Scientist: The surface in question is a mostly helical face of the DUF2249 domain-containing protein from Mesorhizobium. It mixes greasy patches with charged side chains, and a three-helix minibinder of 66 residues covers it.
Target sequence: MEDSMGGKARTNLQGRMAEPYDVRRLHPAKKQSAVMSMFDSLEPGHAISVVLDFDPARLKRRFEAFFADDFTWICLELGPREWLVEIGRRKPAR
Starting design: QSSSRARIFRRLLSKFQKYLANAKNPEEVIERFSEEIAKASEEEKKMIRKIGFMILDLLDADDEEQ

A model of the two together, with the target as the first chain:
Amino acid sequence: MEDSMGGKARTNLQGRMAEPYDVRRLHPAKKQSAVMSMFDSLEPGHAISVVLDFDPARLKRRFEAFFADDFTWICLELGPREWLVEIGRRKPAR
Amino acid sequence: QSSSRARIFRRLLSKFQKYLANAKNPEEVIERFSEEIAKASEEEKKMIRKIGFMILDLLDADDEEQ
Repeated sequence: MEDSMGGKARTNLQGRMAEPYDVRRLHPAKKQSAVMSMFDSLEPGHAISVVLDFDPARLKRRFEAFFADDFTWICLELGPREWLVEIGRRKPAR
Repeated sequence: QSSSRARIFRRLLSKFQKYLANAKNPEEVIERFSEEIAKASEEEKKMIRKIGFMILDLLDADDEEQ
């Protein structure tokens, strides 16, 4: 039960978990670079979730090429029409 | 030392233009990005990634065409 009641309390729940970044309406040629650019702007230790309308295997290989082992990859929904993937940016070693 | 960022960027851009011109397939270009990133400084990695994302847009646009 959320609470409240206060009408304002129920309008802004962003921040704790980033809302999924949905690329389904982007131009097809821009979808992968958009995800990679969003990830490259993350602070270390943070993550994004993305909604994809294509098999993410190619995107994951591109992440491996551009970010090596500096990311984590958890596929939360497995298609075949829609994938939800959480991509986390690892903190650098101290 | 002086203007070294601009010189580094021009060198990287010229290098990747050559890779793109000579590549037979997208995987060859992407492998070159991986190699250059592995040996780059943190500032260079950001530059290489920006160049890379532009090139991926071009490669993906070609795939759109059939």
How does the binder sit on that face?

Colleague: Helices 2 and 3 of the binder do the work. F33 and I37 on helix 2 lie against the target's F66, and S34 sits on its A65. On helix 3, F53 reaches the target's M36, S37 and F66, while L56 covers its R62 and F66. Charge surrounds this greasy core: the binder's K46 and R49 pair with the target's D40, D57 with its K30, D60 with its R58 and R62, and D63 with its R58. E64 rests on the target's P28. Both the structures and the shifts in binding we discuss are computed; none has been measured.

Scientist: The starting design is the first reference, then. Take F33Y, on helix 2.

Colleague: Predicted affinity is much lower, so the reference stays. The tyrosine still lies against the target's F66, as the phenylalanine did, but R49 of the binder loses its hydrogen bond to the backbone of F66. A likely reason is that the added hydroxyl brings polarity to a greasy contact.

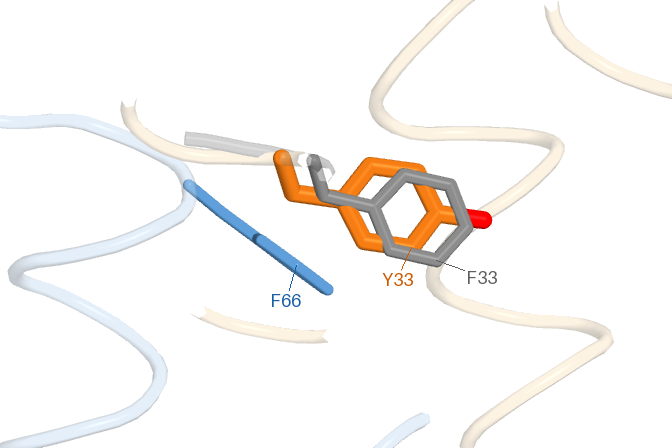
Close-up of F33Y, with the old side chain in gray, the new one in orange and the target's F66 in blue. Each close-up shows one of several predicted models, with close polar atoms joined by dashes; the text follows the consensus of the predictions, so the two can differ.

Scientist: The next candidate joins two replacements on helix 3, F53V + D60T.

Colleague: It is predicted to bind far worse, and neither replacement is kept. In the reference, F53 covers the target's M36, S37 and F66, while D60 touches its A29 and forms salt bridges with its R58 and R62. The model can't place the new complex reliably, so there are no new contacts to read. Valine is smaller than phenylalanine and threonine carries no charge; either loss could matter, and the pair doesn't say which does.

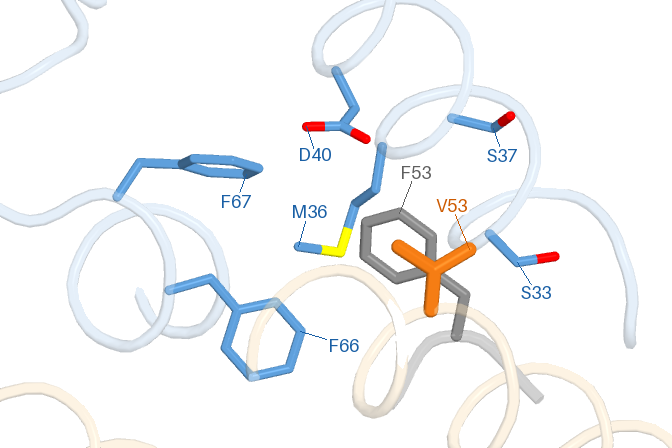
Close-up of F53V, with the target's S33, M36, S37, D40, F66 and F67.

Scientist: What about R49A, in the middle of helix 3?

Colleague: This replacement is predicted to weaken binding greatly, and R49 stays. The arginine pairs with the target's D40, hydrogen-bonds to the backbone of its F66 and lies on its F67. It also sits near the target's R89, a like charge. With alanine, the predicted pose is no longer dependable. Presumably the short, uncharged side chain can't replace the arginine's links, and escaping R89 doesn't make up for that.

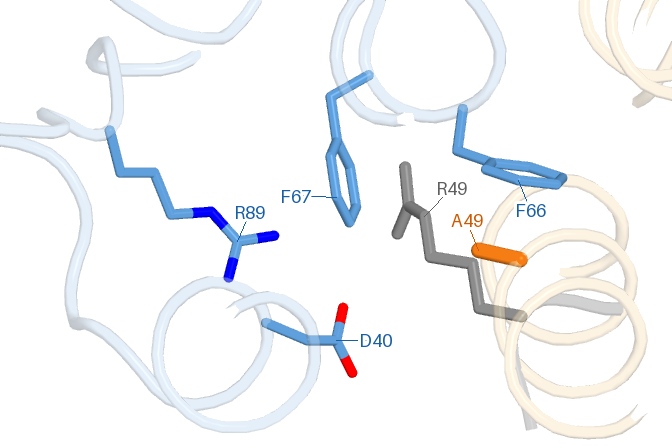
Close-up of R49A, with the target's D40, F66, F67 and R89.

Scientist: And L56Y, further along the same helix?

Colleague: Much lower predicted affinity again; the reference is unchanged. L56 lies against the target's R62 and F66. No trustworthy placement comes back for the tyrosine, so its own contacts are unknown. One plausible reading is that a bulkier side chain with a polar hydroxyl suits this spot less than leucine.

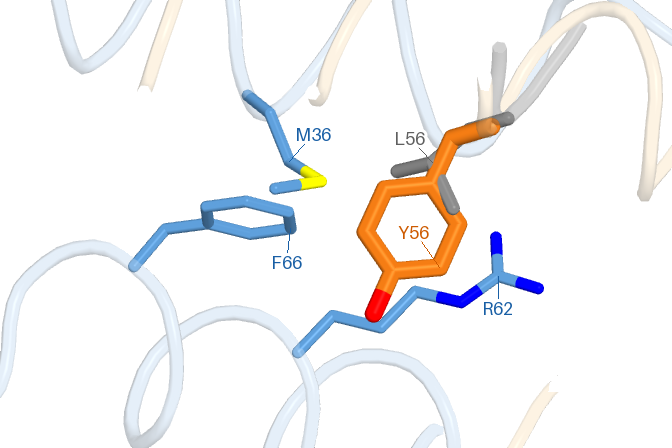
Close-up of L56Y, with the target's M36, R62 and F66.

Scientist: F53 comes up again, this time alone, as F53H.

Colleague: The candidate is predicted to bind far worse, and F53 remains. The phenylalanine covers the target's M36, S37 and F66; with histidine, the model loses a reliable pose. Histidine is aromatic too, but smaller and more polar, which probably makes it a poorer partner for M36 and F66.

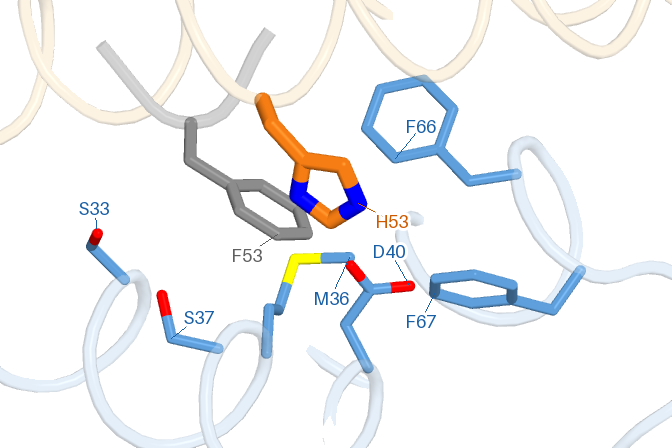
Close-up of F53H, with the target's S33, M36, S37, D40, F66 and F67.

Scientist: Now a pair across two helices: S34K on helix 2 and D57A on helix 3.

Colleague: S34K + D57A is predicted to bind better, so both replacements are carried forward in a new reference. K34 stays on the target's A65, where S34 was. D57 had a salt bridge with the target's K30 and a hydrogen bond to its S33; A57 makes only faint contact with A29, K30 and S33. Meanwhile, the binder's F53 now also touches the target's D40. The lost salt bridge makes the gain surprising. The contacts don't explain it, and the two replacements can't be credited separately.

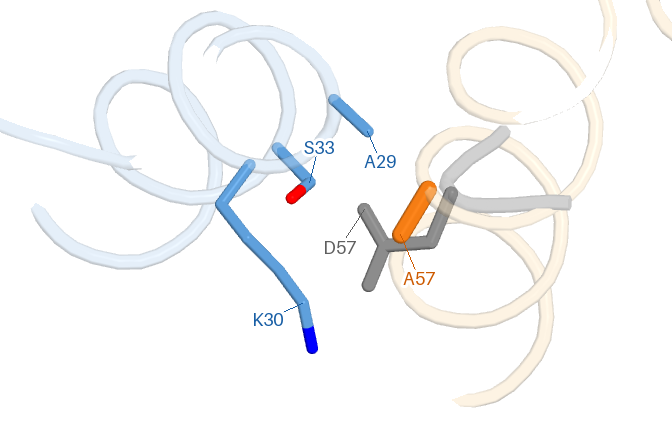
Close-up of D57A, with the target's A29, K30 and S33.

Scientist: From that reference, try D60G + D63R, near the end of helix 3.

Colleague: Predicted affinity drops sharply, and both aspartates stay. D60 was touching the target's A29 and pairing with its R58 and R62, and D63 was pairing with R58. G60 only grazes A29, and R63 has no lasting contact with the target. The likely cause is charge: two acids facing basic residues are gone, and one has become basic itself. How the loss divides between them is open.

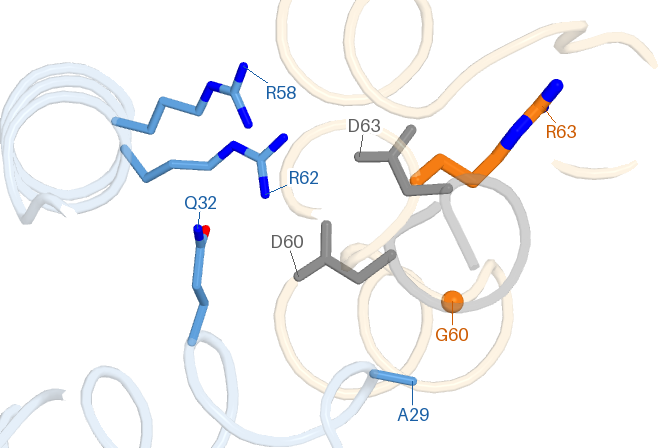
Close-up of D60G + D63R, with the target's A29, Q32, R58 and R62.

Scientist: Back on helix 2, how does I37W do?

Colleague: It is predicted to weaken binding by a wide margin, so I37 is kept. The isoleucine lies on the target's F66. The tryptophan complex has no pose that can be relied on, which leaves its contacts unknown. Size is the simplest suspect, since tryptophan is much larger than isoleucine.

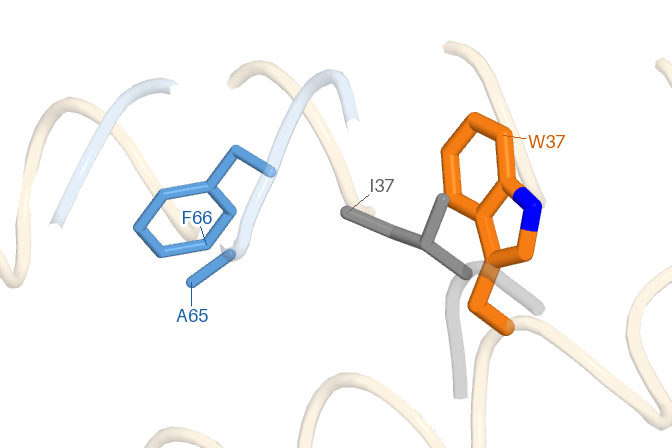
Close-up of I37W, with the target's A65 and F66.

Scientist: R49 returns as R49L, a replacement that is greasy rather than small.

Colleague: The predicted loss is large here as well, and the arginine stays. In this reference, R49 hydrogen-bonds to the backbone of the target's F66 and lies on its F67, still near R89. The leucine does touch both F66 and F67, but it can't make the hydrogen bond. So greasy contact alone appears not to be enough at 49, in line with the earlier result for alanine.

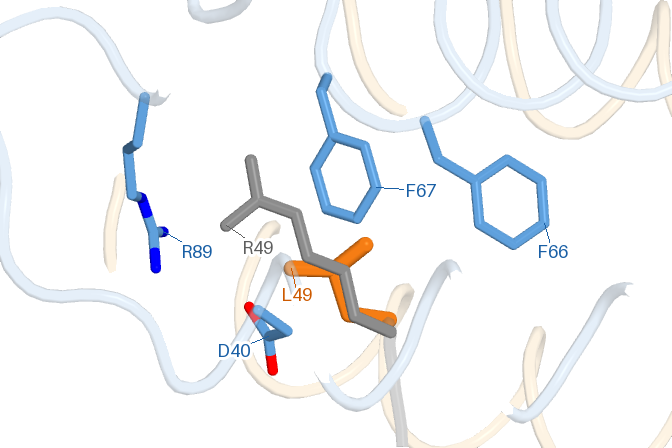
Close-up of R49L, with the target's D40, F66, F67 and R89.

Scientist: What if position 57 regains a little polarity, with A57S?

Colleague: Predicted affinity is essentially unchanged, and the reference keeps A57. The serine does gain something on paper: hydrogen bonds to the backbone of the target's A29 and to its K30, where the alanine made only faint contact. Perhaps the cost of taking polar groups out of water cancels the benefit.

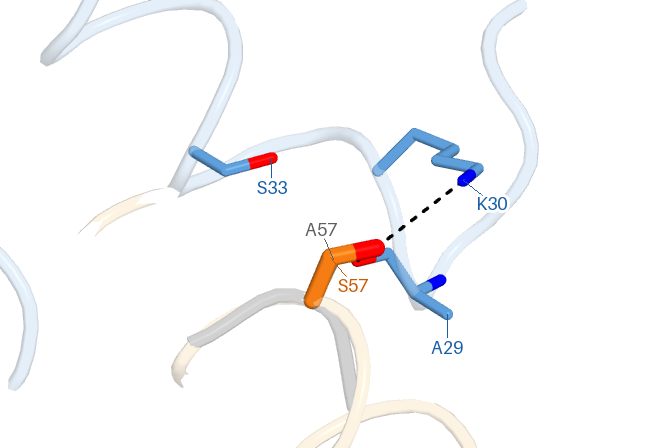
Close-up of A57S, with the target's A29, K30 and S33.

Scientist: Then D60G by itself, leaving D63 alone.

Colleague: On its own it is still predicted to bind far worse, so D60 stays. The salt bridges with the target's R58 and R62 disappear, and G60 just brushes A29. The binder's I30 picks up a contact with the target's F66, without rescuing the candidate. Losing the negative charge is the probable reason. This also shows that D60G is damaging without any help from D63R.

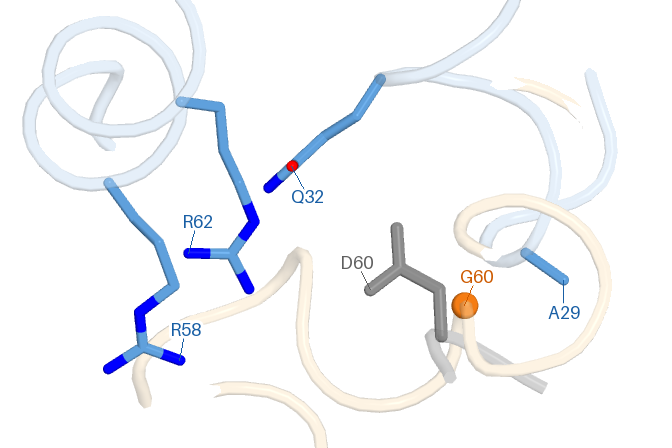
Close-up of D60G, with the target's A29, Q32, R58 and R62.

Scientist: I37V is a gentler change on helix 2. What does it do?

Colleague: Predicted affinity is lower, though not drastically, and I37 remains. The valine still lies on the target's F66, and the binder's R49 gains contact with the target's D40. Valine is slightly smaller than isoleucine, so it probably covers F66 a little less well.

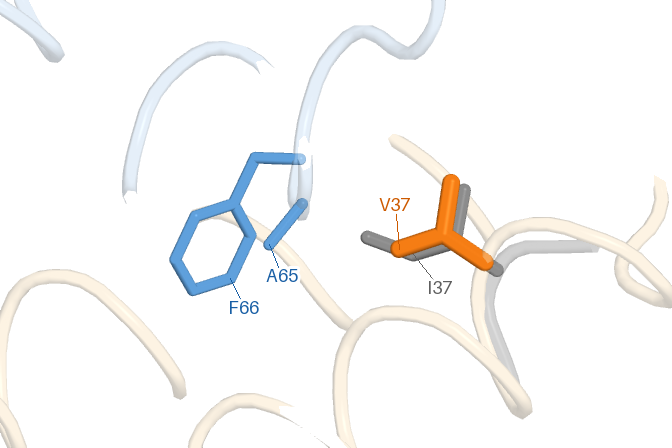
Close-up of I37V, with the target's A65 and F66.

Scientist: Next, the same valine with a change at the binder's last residue: I37V + Q66E.

Colleague: This pair is predicted to bind far worse, and neither replacement is adopted. V37 again touches the target's F66, while position 66 of the binder has no steady contact with the target either before or after. The drop is larger than for I37V alone, so adding Q66E goes with a further loss, but the contacts don't show why.

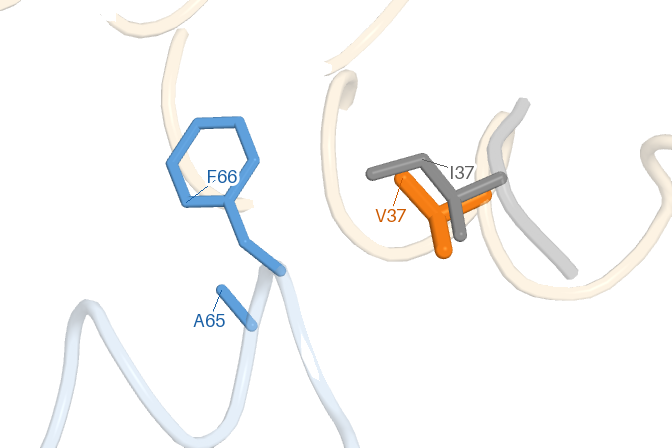
Close-up of I37V, with the target's A65 and F66.

Scientist: Two positions on helix 3 now change together, F53M + A57R.

Colleague: A large loss in predicted affinity; F53 and A57 both stay. F53 was covering the target's M36, S37, D40, F66 and F67. M53 keeps the first three but loses both phenylalanines. R57 lies on the target's K30 and S33, which puts two positive charges close together. Lost aromatic contact and charge repulsion could each contribute, and the pair can't rank them.

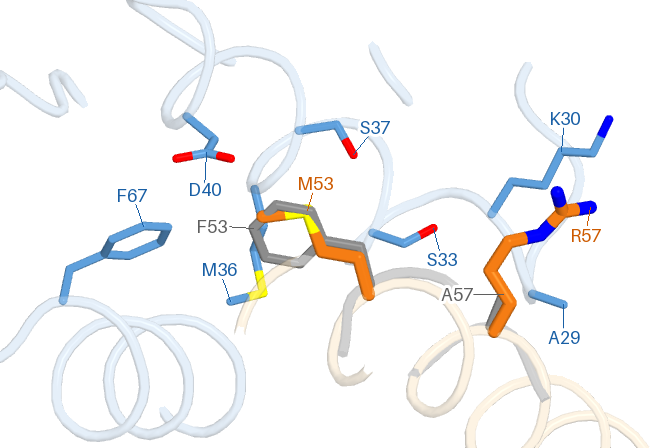
Close-up of F53M + A57R, with the target's A29, K30, S33, M36, S37, D40 and F67.

Scientist: And I37F + Q66V?

Colleague: The pair is predicted to weaken binding severely, so the reference holds. I37 lies on the target's F66, and Q66 has no steady contact. The model gives no dependable arrangement for the new complex. Phenylalanine may simply be too bulky at 37, but with Q66V alongside, that stays a guess.

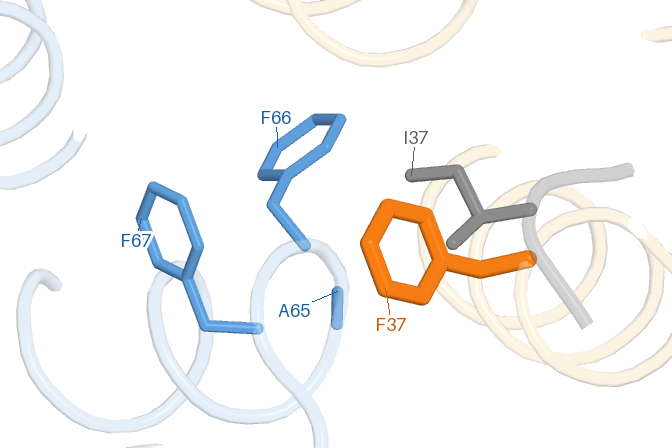
Close-up of I37F, with the target's A65, F66 and F67.

Scientist: Q66M, then, with nothing else altered.

Colleague: It makes almost no difference to predicted binding, and Q66 is retained. Neither the glutamine nor the methionine has a steady contact with the target, which fits a change that hardly registers.

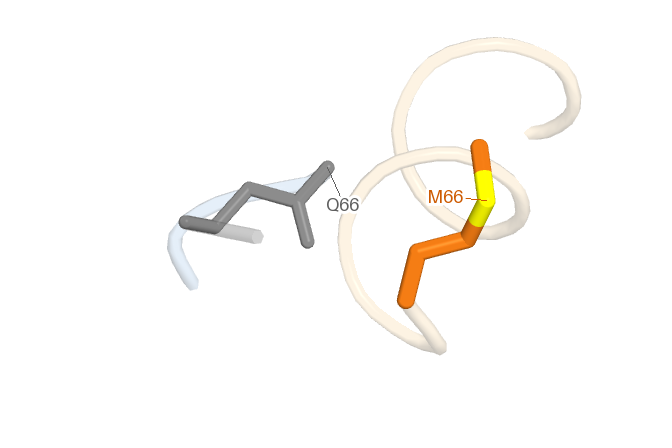
Close-up of Q66M, with the old binder laid onto the new pose and no target residue close enough to be drawn.

Scientist: Two of the aromatic positions change at once in F33W + F53M.

Colleague: Predicted affinity is far lower, and both phenylalanines stay. F33 lies on the target's F66, and F53 spans its M36, S37, D40, F66 and F67. No reliable pose emerges for the new pair. A larger ring at 33 and the lost ring at 53 are both possible causes, with nothing here to separate them.

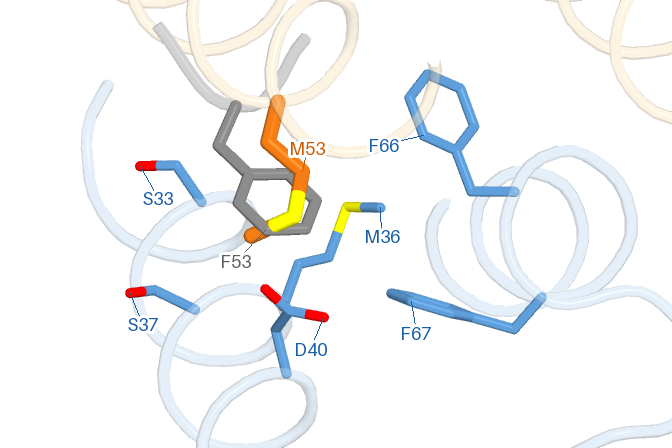
Close-up of F53M, with the target's S33, M36, S37, D40, F66 and F67.

Scientist: What of E64L, near the end of helix 3?

Colleague: This candidate is predicted to bind better, so E64L joins S34K and D57A in the reference. E64 had no steady contact in the previous reference, whereas L64 lies on the target's P28 and A29. Elsewhere on the binder, R49 gains contact with the target's D40 and L56 with its M36, though R49 gives up its hydrogen bond to the backbone of F66. The likeliest reason is that a greasy side chain suits the nonpolar P28 and A29 better than a charged one.

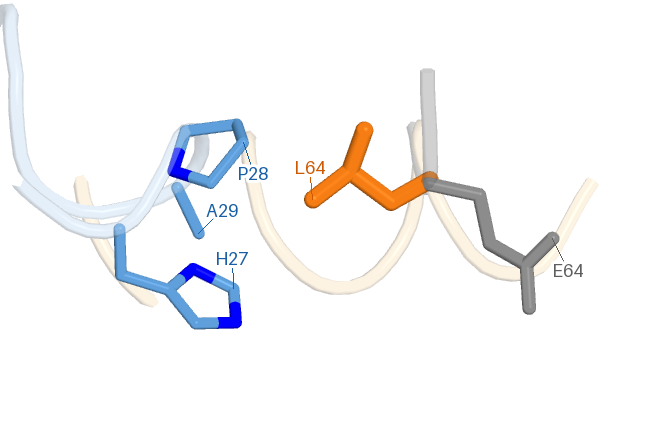
Close-up of E64L, with the target's H27, P28 and A29.

Scientist: Against that reference, consider G52S + F53W.

Colleague: It is predicted to bind much worse, and neither replacement is kept. W53 touches the same target residues as F53 did: M36, S37, D40, F66 and F67. S52 now lies on F66, which G52 only skimmed. But the binder's R49 loses its contact with D40, and L56 loses M36. Extra bulk at two neighboring positions may disturb the fit nearby; which one matters more is unresolved.

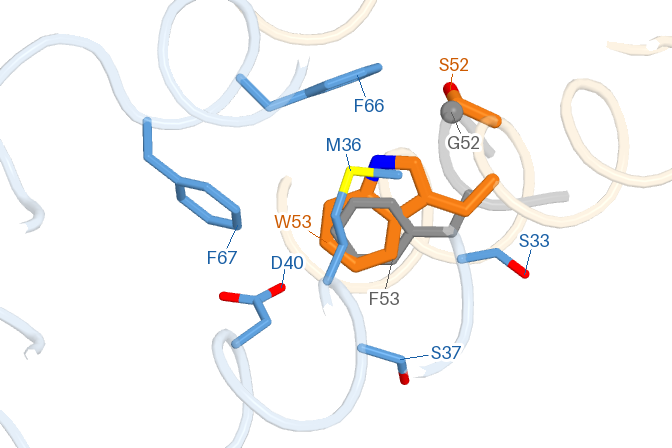
Close-up of F53W + G52S, with the target's S33, M36, S37, D40, F66 and F67.

Scientist: Which design stands as the overall best?

Colleague: The one carrying S34K + D57A + E64L. It is predicted to bind far better than the starting design, and its modelled interface is confident.
Final design: QSSSRARIFRRLLSKFQKYLANAKNPEEVIERFKEEIAKASEEEKKMIRKIGFMILALLDADDLEQ

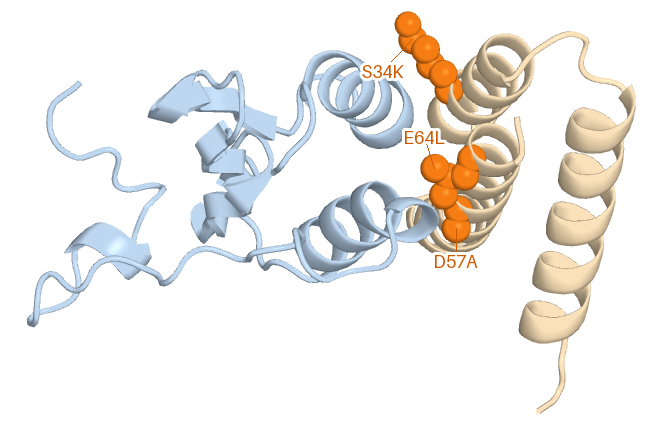
The whole final complex, with the target in pale blue, the binder in pale orange and the side chains that differ from the start as orange spheres.

Scientist: So what does this target want from a binder?

Colleague: The predictions favor a greasy core centered on the target's F66, ringed by well-placed charge. At 33, keep phenylalanine: tyrosine costs a lot, and tryptophan was tried only alongside F53M. At 37, isoleucine is best; valine is worse and tryptophan much worse. At 53, phenylalanine beats histidine clearly, while valine, methionine and tryptophan failed only in company. Leucine suits 56, where tyrosine is the only alternative tried.

Scientist: And the charged positions?

Colleague: The predictions favor arginine at 49, facing the target's D40, since neither alanine nor leucine can stand in for it. They favor an acid at 60, facing R58 and R62; glycine there is costly by itself. Aspartate at 63 also pairs with R58, but it changed only together with D60, so its own weight is unknown.

Scientist: Where is there room to change, and what should be avoided?

Colleague: Leucine at 64 is favored against P28 and A29. Lysine at 34 and alanine at 57 came in together, so their shares are unknown, though serine at 57 does about as well as alanine. Position 66 touches nothing, and methionine is tolerated there. Avoid adding polarity or bulk around F66, and avoid removing the charges that face D40, R58 and R62. And don't count on an extra hydrogen bond or salt bridge to help: at 57, the predictions show no gain from serine's new bonds, and a better design without aspartate's old ones.